Student: The target is the PolC-type DNA polymerase III N-terminal domain-containing protein from Clostridioides difficile.

Target sequence: MESIKEYLDKLEINNSGLGKQLKEVYINRVVYFKEDKIVYFYLTSKDIVSHELLDKFKEELMYKLDYFKDMRMKIRFTGLERKSNKDVIKKYWNNILYIFCLL

Starting minibinder: QTLKEEMAENISRIEEIEANGFDENLEEIYDKLGKNVIKVWLKQSEGGKPPSEVDEKLAESPDAITVDGGKEILDFLLKEAGLN

Predicted starting complex, target first:
């Protein structure tokens, strides 16, 4: 199982800040629709990952692999699924308030 | 009721309960807020599109090619893109 950072390194995408921020985000599965040239990435992360970081990853991939028409990211937060919702809310309270203000 | 309104109610209720100790349904409120937070994060990761139960059905399409595993995925994408 390889992280997004390992993908960026193997593709020679020089964005060390992005790689560091996504080093614990893993790519488990791809579903490719050949006729449409659309790639769905199924990702797993223990901790929360912002939409902005995933968009930056998509942008870097599409620039390097411009054969594909679109890439779509689906992510599962496994650390949240194994913890009680109370523990999640308390641990990430400030992140939740920030997200709420953006809604 | 919108997701934002539901989350605002849950946040306010938690703060009130913890400050005053009124409501004994605190676990239920944490559960509801936690589920909504996860929905927001999933929606953000899909570029603003709601998550879909059809994701597994999408992978069953005759036009779909599914590749599992980290190394195999990159090798597949490079081959499909014609990078020799």
């Amino acid at each position: 199982m390889e992280s997004i950072k390992e993908y960026l390194d193997k593709l020679e995408i020089n964005n060390s800040g992005l790689g560091k921020q996504l080093k614990e985000v893993y790519i488990n599965r791809v579903v490719y629709f050949k006729e449409d040239k659309i790639v769905y990435f199924y990702l797993t992360s223990k901790d929360i990952v912002s939409h902005e970081l995933l968009d930056k990853f998509k942008e870097e991939l599409m620039y390097k692999l411009d054969y594909f028409k679109d890439m779509r990211m689906k992510i599962r937060f496994t650390g949240l699924e194994r913890k009680s919702n109370k523990d999640v809310i308390k641990k990430y309270w400030n992140n939740i308030l920030y997200i709420f203000c953006l809604l | 009721q919108t997701l934002k309104e539901e989350m605002a109610e849950n946040i306010s209720r938690i703060e009130e309960i913890e400050a005053n100790g009124f409501d004994e349904n605190l676990e239920e409120i944490y559960d509801k807020l936690g589920k909504n937070v996860i929905k927001v994060w999933l929606k953000q990761s899909e570029g603003g599109k709601p998550p879909s139960e059809v994701d597994e059905k999408l992978a069953e399409s005759p036009d779909a090619i599914t590749v599992d595993g980290g190394k195999e995925i990159l090798d597949f994408l490079l081959k499909e893109a014609g990078l020799n």

Tutor: All structures and outcomes here come from computer prediction, with nothing measured in an assay.

Student: In the first round, is Q44->K + E46->Y + P51->Y in the binder harmful or helpful?

Tutor: Helpful, the prediction says, so this becomes the baseline. In helix 2, E46 gives up a salt bridge to target K74, but the tyrosine lies against target I48, V49, S50, H51 and F77 and hydrogen-bonds to the V49 backbone. Loop residue 51, previously without a steady partner, now meets target Y42 and R76, and K44 settles against target I99. Broad rings plausibly cover more surface, though no single mutation can take the credit.

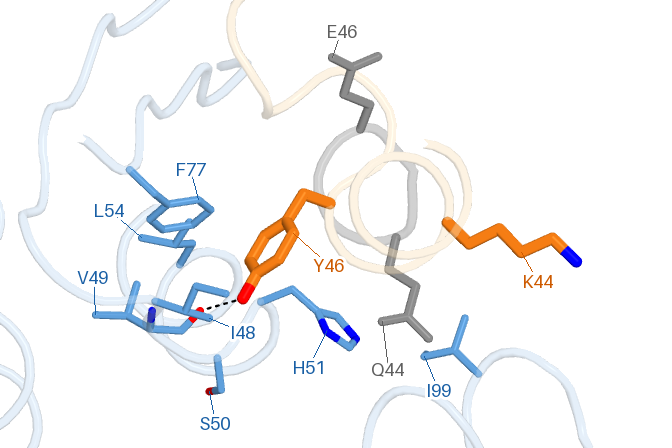
E46->Y and Q44->K near target I48, V49, S50, H51, F77 and I99, with old side chains gray, new ones orange and target residues blue. Only one of the repeated predictions is pictured each time, with dashes for its possible hydrogen bonds; the text goes by what most predictions agree on, which may be fewer bonds.

Student: Would P50->L, in that same loop, be a gain or a loss for binding?

Tutor: A predicted gain, and we keep it. Proline only grazes target I75, and leucine only grazes target K74, I75 and F77, so contacts explain little. Removing proline may let the loop fit better.

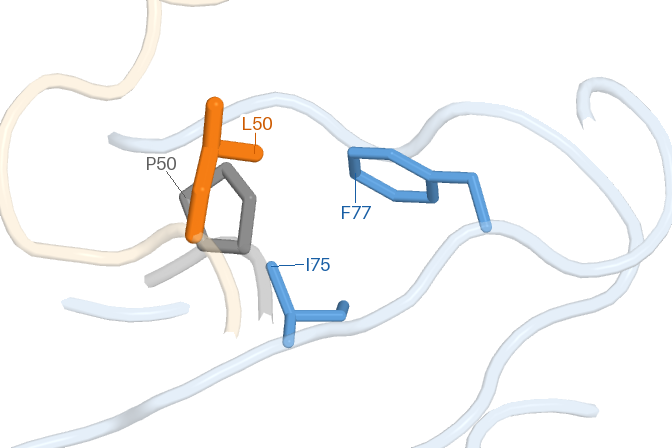
P50->L beside target I75 and F77.

Student: My colleague thinks F22->D + W41->N + Y51->I binds more poorly than the baseline. Is that true?

Tutor: Yes, the prediction is far worse and the binder shifts, so the baseline stands. W41 in helix 2 rests among target I48, Y92, N95, I96, I99 and F100, whereas asparagine reaches only F77. Loop residue 22 loses target K86, and residue 51 loses all steady contact, including its backbone pairing with target I75. Stripping a large ring from a mostly hydrophobic patch looks costly, but three aromatics go together and I cannot divide the blame.

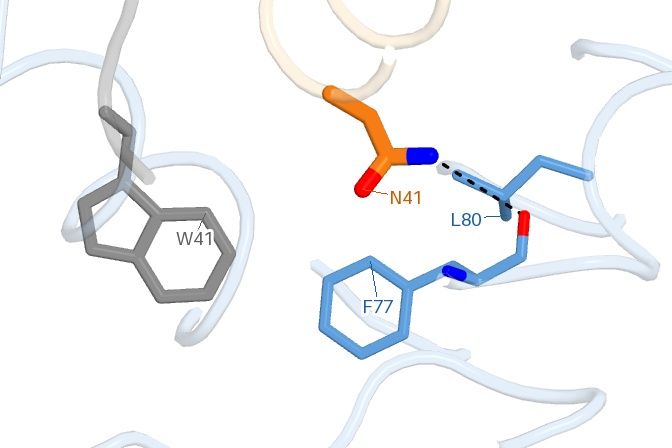
W41->N with target F77 and L80, the old binder overlaid on the new pose.

Student: What happens to binding with K57->R in helix 3?

Tutor: It likely goes down, so we keep lysine. Both side chains touch target F33 and form a salt bridge with target D36. Arginine adds a hydrogen bond to target Y40 but also approaches target R72, and repulsion between those positive charges may outweigh the new bond.

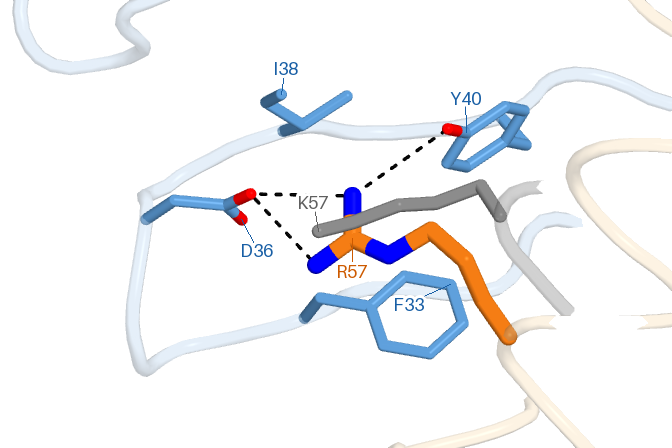
K57->R among target F33, D36, I38 and Y40.

Student: Is the loop variant K49->A predicted to bind more strongly?

Tutor: No, it appears comparable, and the baseline is unchanged. Alanine loses the lysine's contact with target L54 and its salt bridge to target D55, yet keeps the backbone hydrogen bond to target I75. That suggests the backbone matters more here than the side chain.

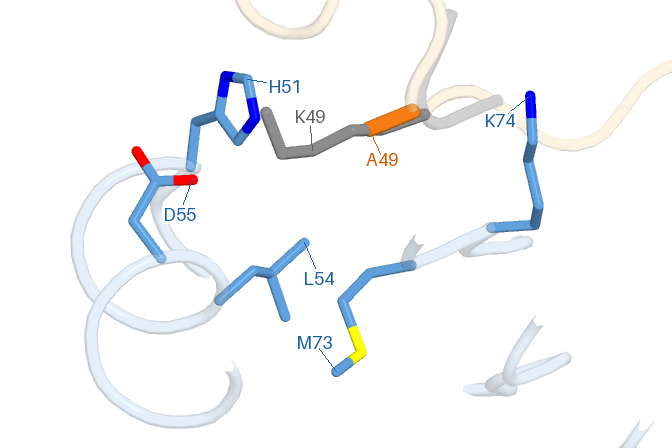
K49->A near target H51, L54, D55, M73 and K74.

Student: Is M7->F in helix 1 harmful or helpful?

Tutor: Helpful, apparently, and it joins the baseline. Methionine touches only target F100, while phenylalanine is modelled against I96, I99, F100 and L103. A broad, rigid ring probably suits this greasy surface better than a slender chain. Binder K4 and A8 also gain contact with target F100.

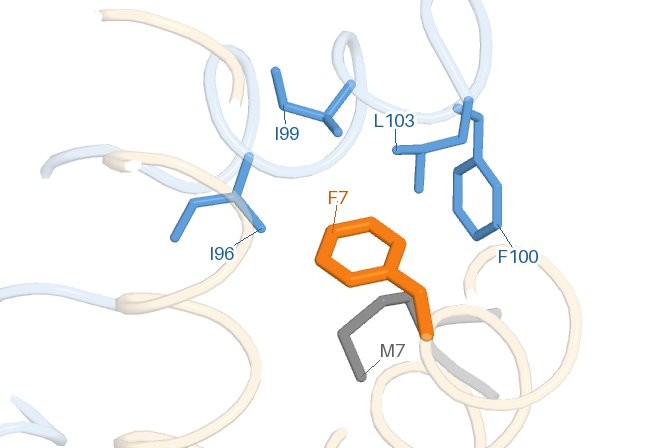
M7->F against target I96, I99, F100 and L103.

Student: Would T66->V in the binder's strand be a gain or a loss?

Tutor: Neither one is predicted, so threonine stays. Both residues lean on target R29. They have similar branched shapes, and the threonine hydroxyl seems to add little.

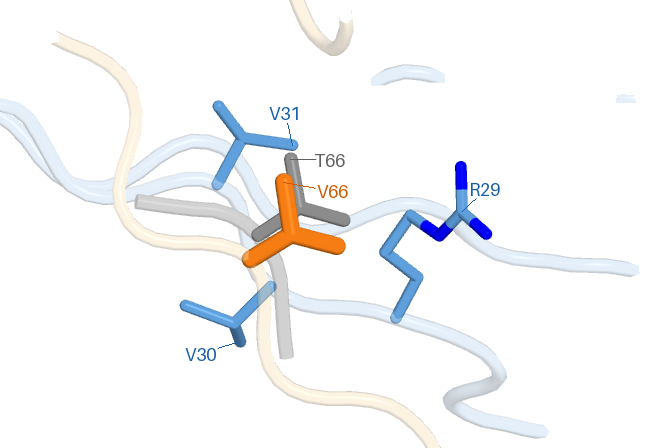
T66->V alongside target R29, V30 and V31.

Student: My colleague expects G34->A + K49->A to bind more poorly. What is your opinion?

Tutor: No, it is predicted to bind more strongly, and both mutations carry forward. G34 in helix 2 hardly reaches target N85 and I89, whereas alanine's methyl group sits against both. Residue 49 again keeps only its backbone bond to target I75. Since K49->A alone made little difference on an earlier baseline, A34 is the likelier cause, perhaps by filling a small gap and steadying the helix.

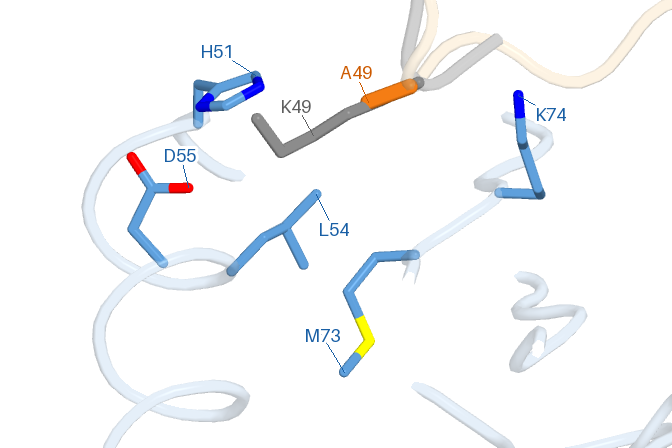
K49->A with target H51, L54, D55, M73 and K74.

Student: What happens to binding in the K4->Q variant?

Tutor: It likely stays put, and we retain K4. Early in helix 1, glutamine loses the contact with target F100 but still touches target L103 and hydrogen-bonds to its backbone. A long polar side chain seems sufficient, with or without a charge.

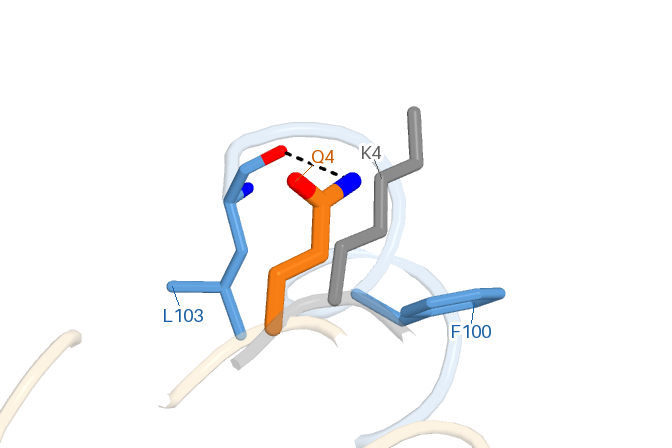
K4->Q next to target F100 and L103.

Student: Is K35->R + E80->R predicted to bind more strongly?

Tutor: No, it appears to bind more weakly, so we drop both. Residue 35 in helix 2 only brushes target N85 either way. In helix 4, E80 hydrogen-bonds to target Y32 and forms a salt bridge with target K34. Arginine loses both bonds and puts a positive charge near that lysine, while binder A81 loses target Y67 and F68. The charge reversal is the likelier culprit, though it isn't tested alone.

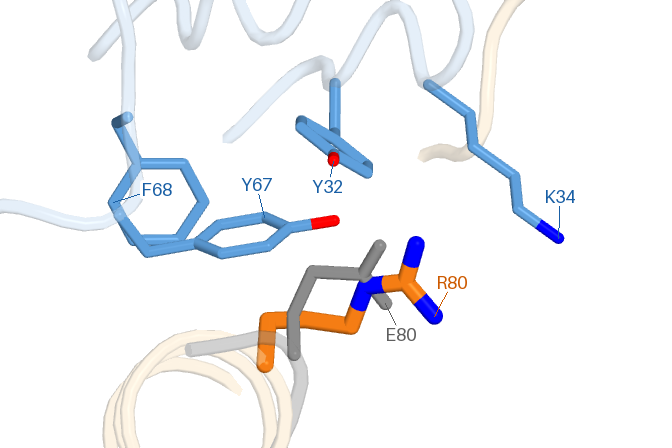
E80->R among target Y32, K34, Y67 and F68.

Student: Is L42->E in helix 2 harmful or helpful?

Tutor: Very harmful, by the prediction, so leucine stays. L42 rests against target L80. Glutamate loses that partner and merely skims target I75, R76 and F77 as the whole binder shifts. A carboxylate is costly to take out of water, which probably makes it a poor neighbour for that leucine.

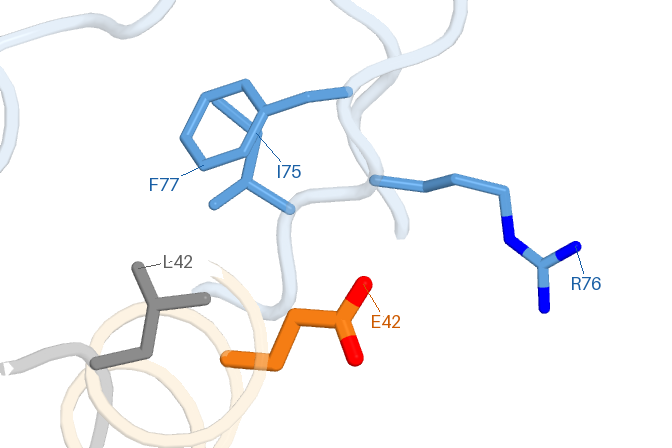
L42->E near target I75, R76 and F77, with the old binder overlaid on the new pose.

Student: Would I14->M + Y30->I + A59->W be a gain or a loss?

Tutor: A predicted loss, and the baseline holds. In helix 1, residue 14 keeps target W93 and trades I89 for I96, L97, F100 and L102. In helix 3, tryptophan reaches target R29, V31 and Y42, which alanine scarcely touches, and hydrogen-bonds to Y42. However, residue 30 in helix 2 loses target K86, binder K4 loses target L103, and binder F7 loses target I96. The new contacts may come at the expense of a better fit, but the mutations can't be separated.

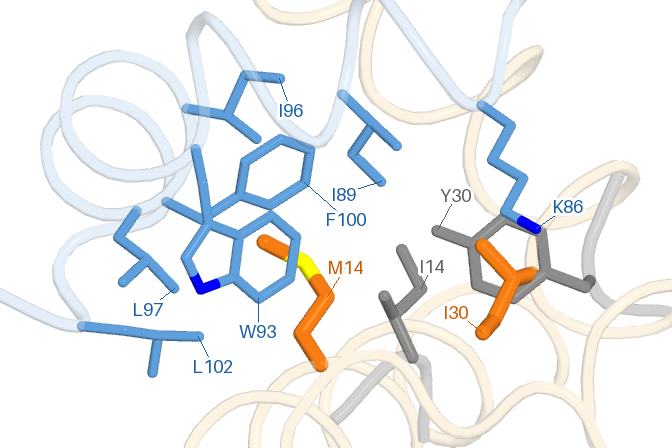
I14->M and Y30->I with target K86, I89, W93, I96, L97, F100 and L102.

Student: Is my colleague right that D55->Q binds more poorly?

Tutor: Yes, it is predicted to be far weaker, so we keep aspartate. D55 in helix 3 lies against target Y42 and K74, with a backbone hydrogen bond involving Y42 and a salt bridge to K74. Glutamine has no lasting contact with the target. The short, negative side chain probably anchors this helix in a way that a longer, neutral one cannot.

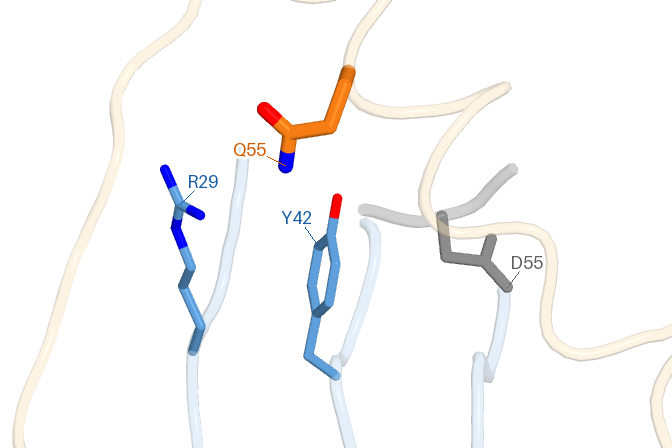
D55->Q with target R29 and Y42, the old binder overlaid on the new pose.

Student: What happens to binding with Y51->F?

Tutor: It likely stays about level, and tyrosine remains. Phenylalanine preserves the loop's contacts with target Y42, K74, I75 and R76, along with the backbone pairing to I75. The ring appears to do the work, with the hydroxyl dispensable.

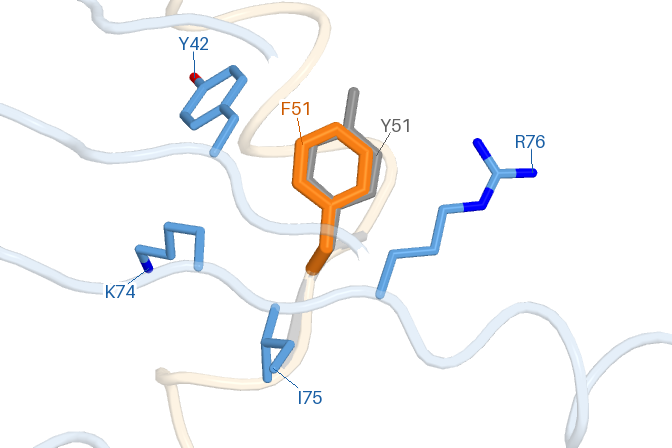
Y51->F against target Y42, K74, I75 and R76.

Student: Is A64->I + L83->F predicted to bind more strongly?

Tutor: No, it appears far weaker, and neither is kept. Residue 64, just before the binder's strand, touches target F33 either way. Near the chain's end, phenylalanine meets target L65, which leucine hardly reaches. These local contacts don't explain the drop. Elsewhere, binder D63 gains a backbone bond to target K34 but nears the negative target E35, and binder D55 loosens from target Y42 and K74, so the added bulk may disturb the fit indirectly.

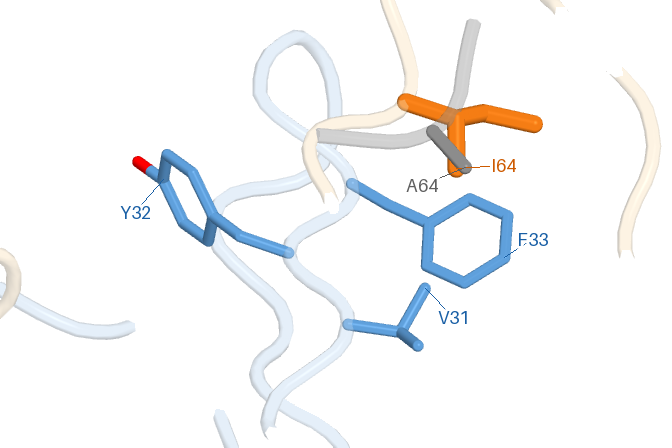
A64->I beside target V31, Y32 and F33.

Student: Is L42->I + V67->I + L74->N harmful or helpful?

Tutor: Strongly harmful, the prediction suggests, so the baseline stays. I42 still touches target L80, and I67 keeps the strand's backbone pairing with target V30. In helix 4, L74 nestles against target Y7, K10 and L11, while asparagine retains only Y7. Losing that hydrophobic cover is a plausible cause, although the two isoleucines could contribute.

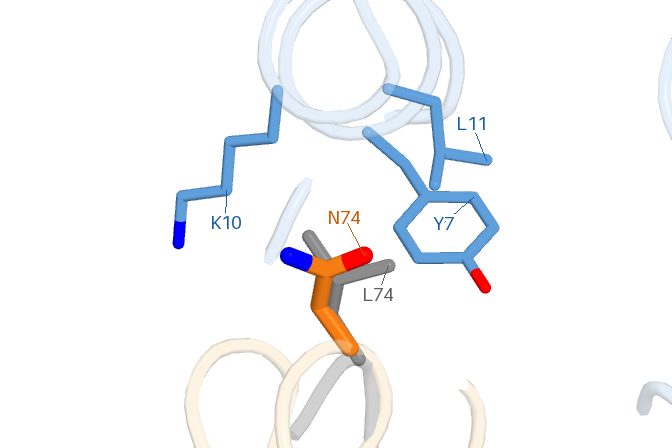
L74->N near target Y7, K10 and L11.

Student: Which design is best overall, and what does this target want?

Tutor: The baseline from round eight, which is predicted to bind far better than the start, with a confidently modelled interface. It carries M7->F + G34->A + Q44->K + E46->Y + K49->A + P50->L + P51->Y.

Final sequence: QTLKEEFAENISRIEEIEANGFDENLEEIYDKLAKNVIKVWLKKSYGGALYSEVDEKLAESPDAITVDGGKEILDFLLKEAGLN

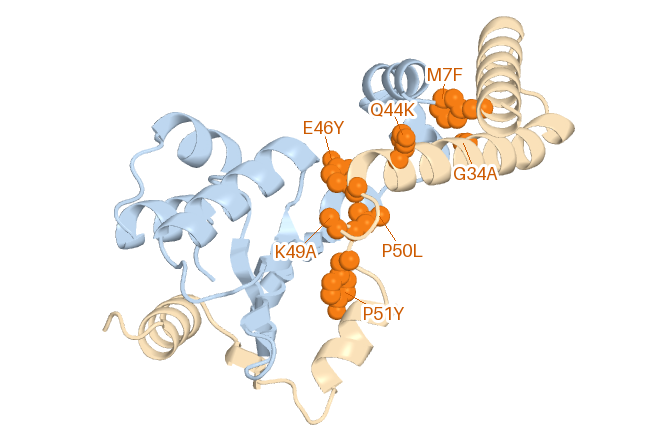
The final complex, with the target pale blue, the binder pale orange and side chains that differ from the start as orange spheres.

Tutor: The predictions favor hydrophobic cover for the target's I89 to L103 stretch, supplied by binder F7, I11, I14 and W41, with a small alanine at 34 and leucine at 42 against target L80. They favor rings at binder 46, beside target V49 to H51, and at 51, across target Y42 and K74 to R76, with leucine over proline at 50.

Backbone bonds hold binder 49 and 51 to target I75, and binder 65, 67 and 69 to target Y32, V30 and N28. Binder L74 covers target Y7, K10 and L11, while acidic D55 and E80 pair with target K74 and K34. Binder positions 4, 49 and 66 tolerate the substitutions tried.

The predictions disfavor a negative charge at binder 42, glutamine at 55 and arginine at 57. Less certainly, since these mutations come in groups, they argue against a positive charge at 80, small polar residues at 41 or 74, and extra bulk at 64 and 83.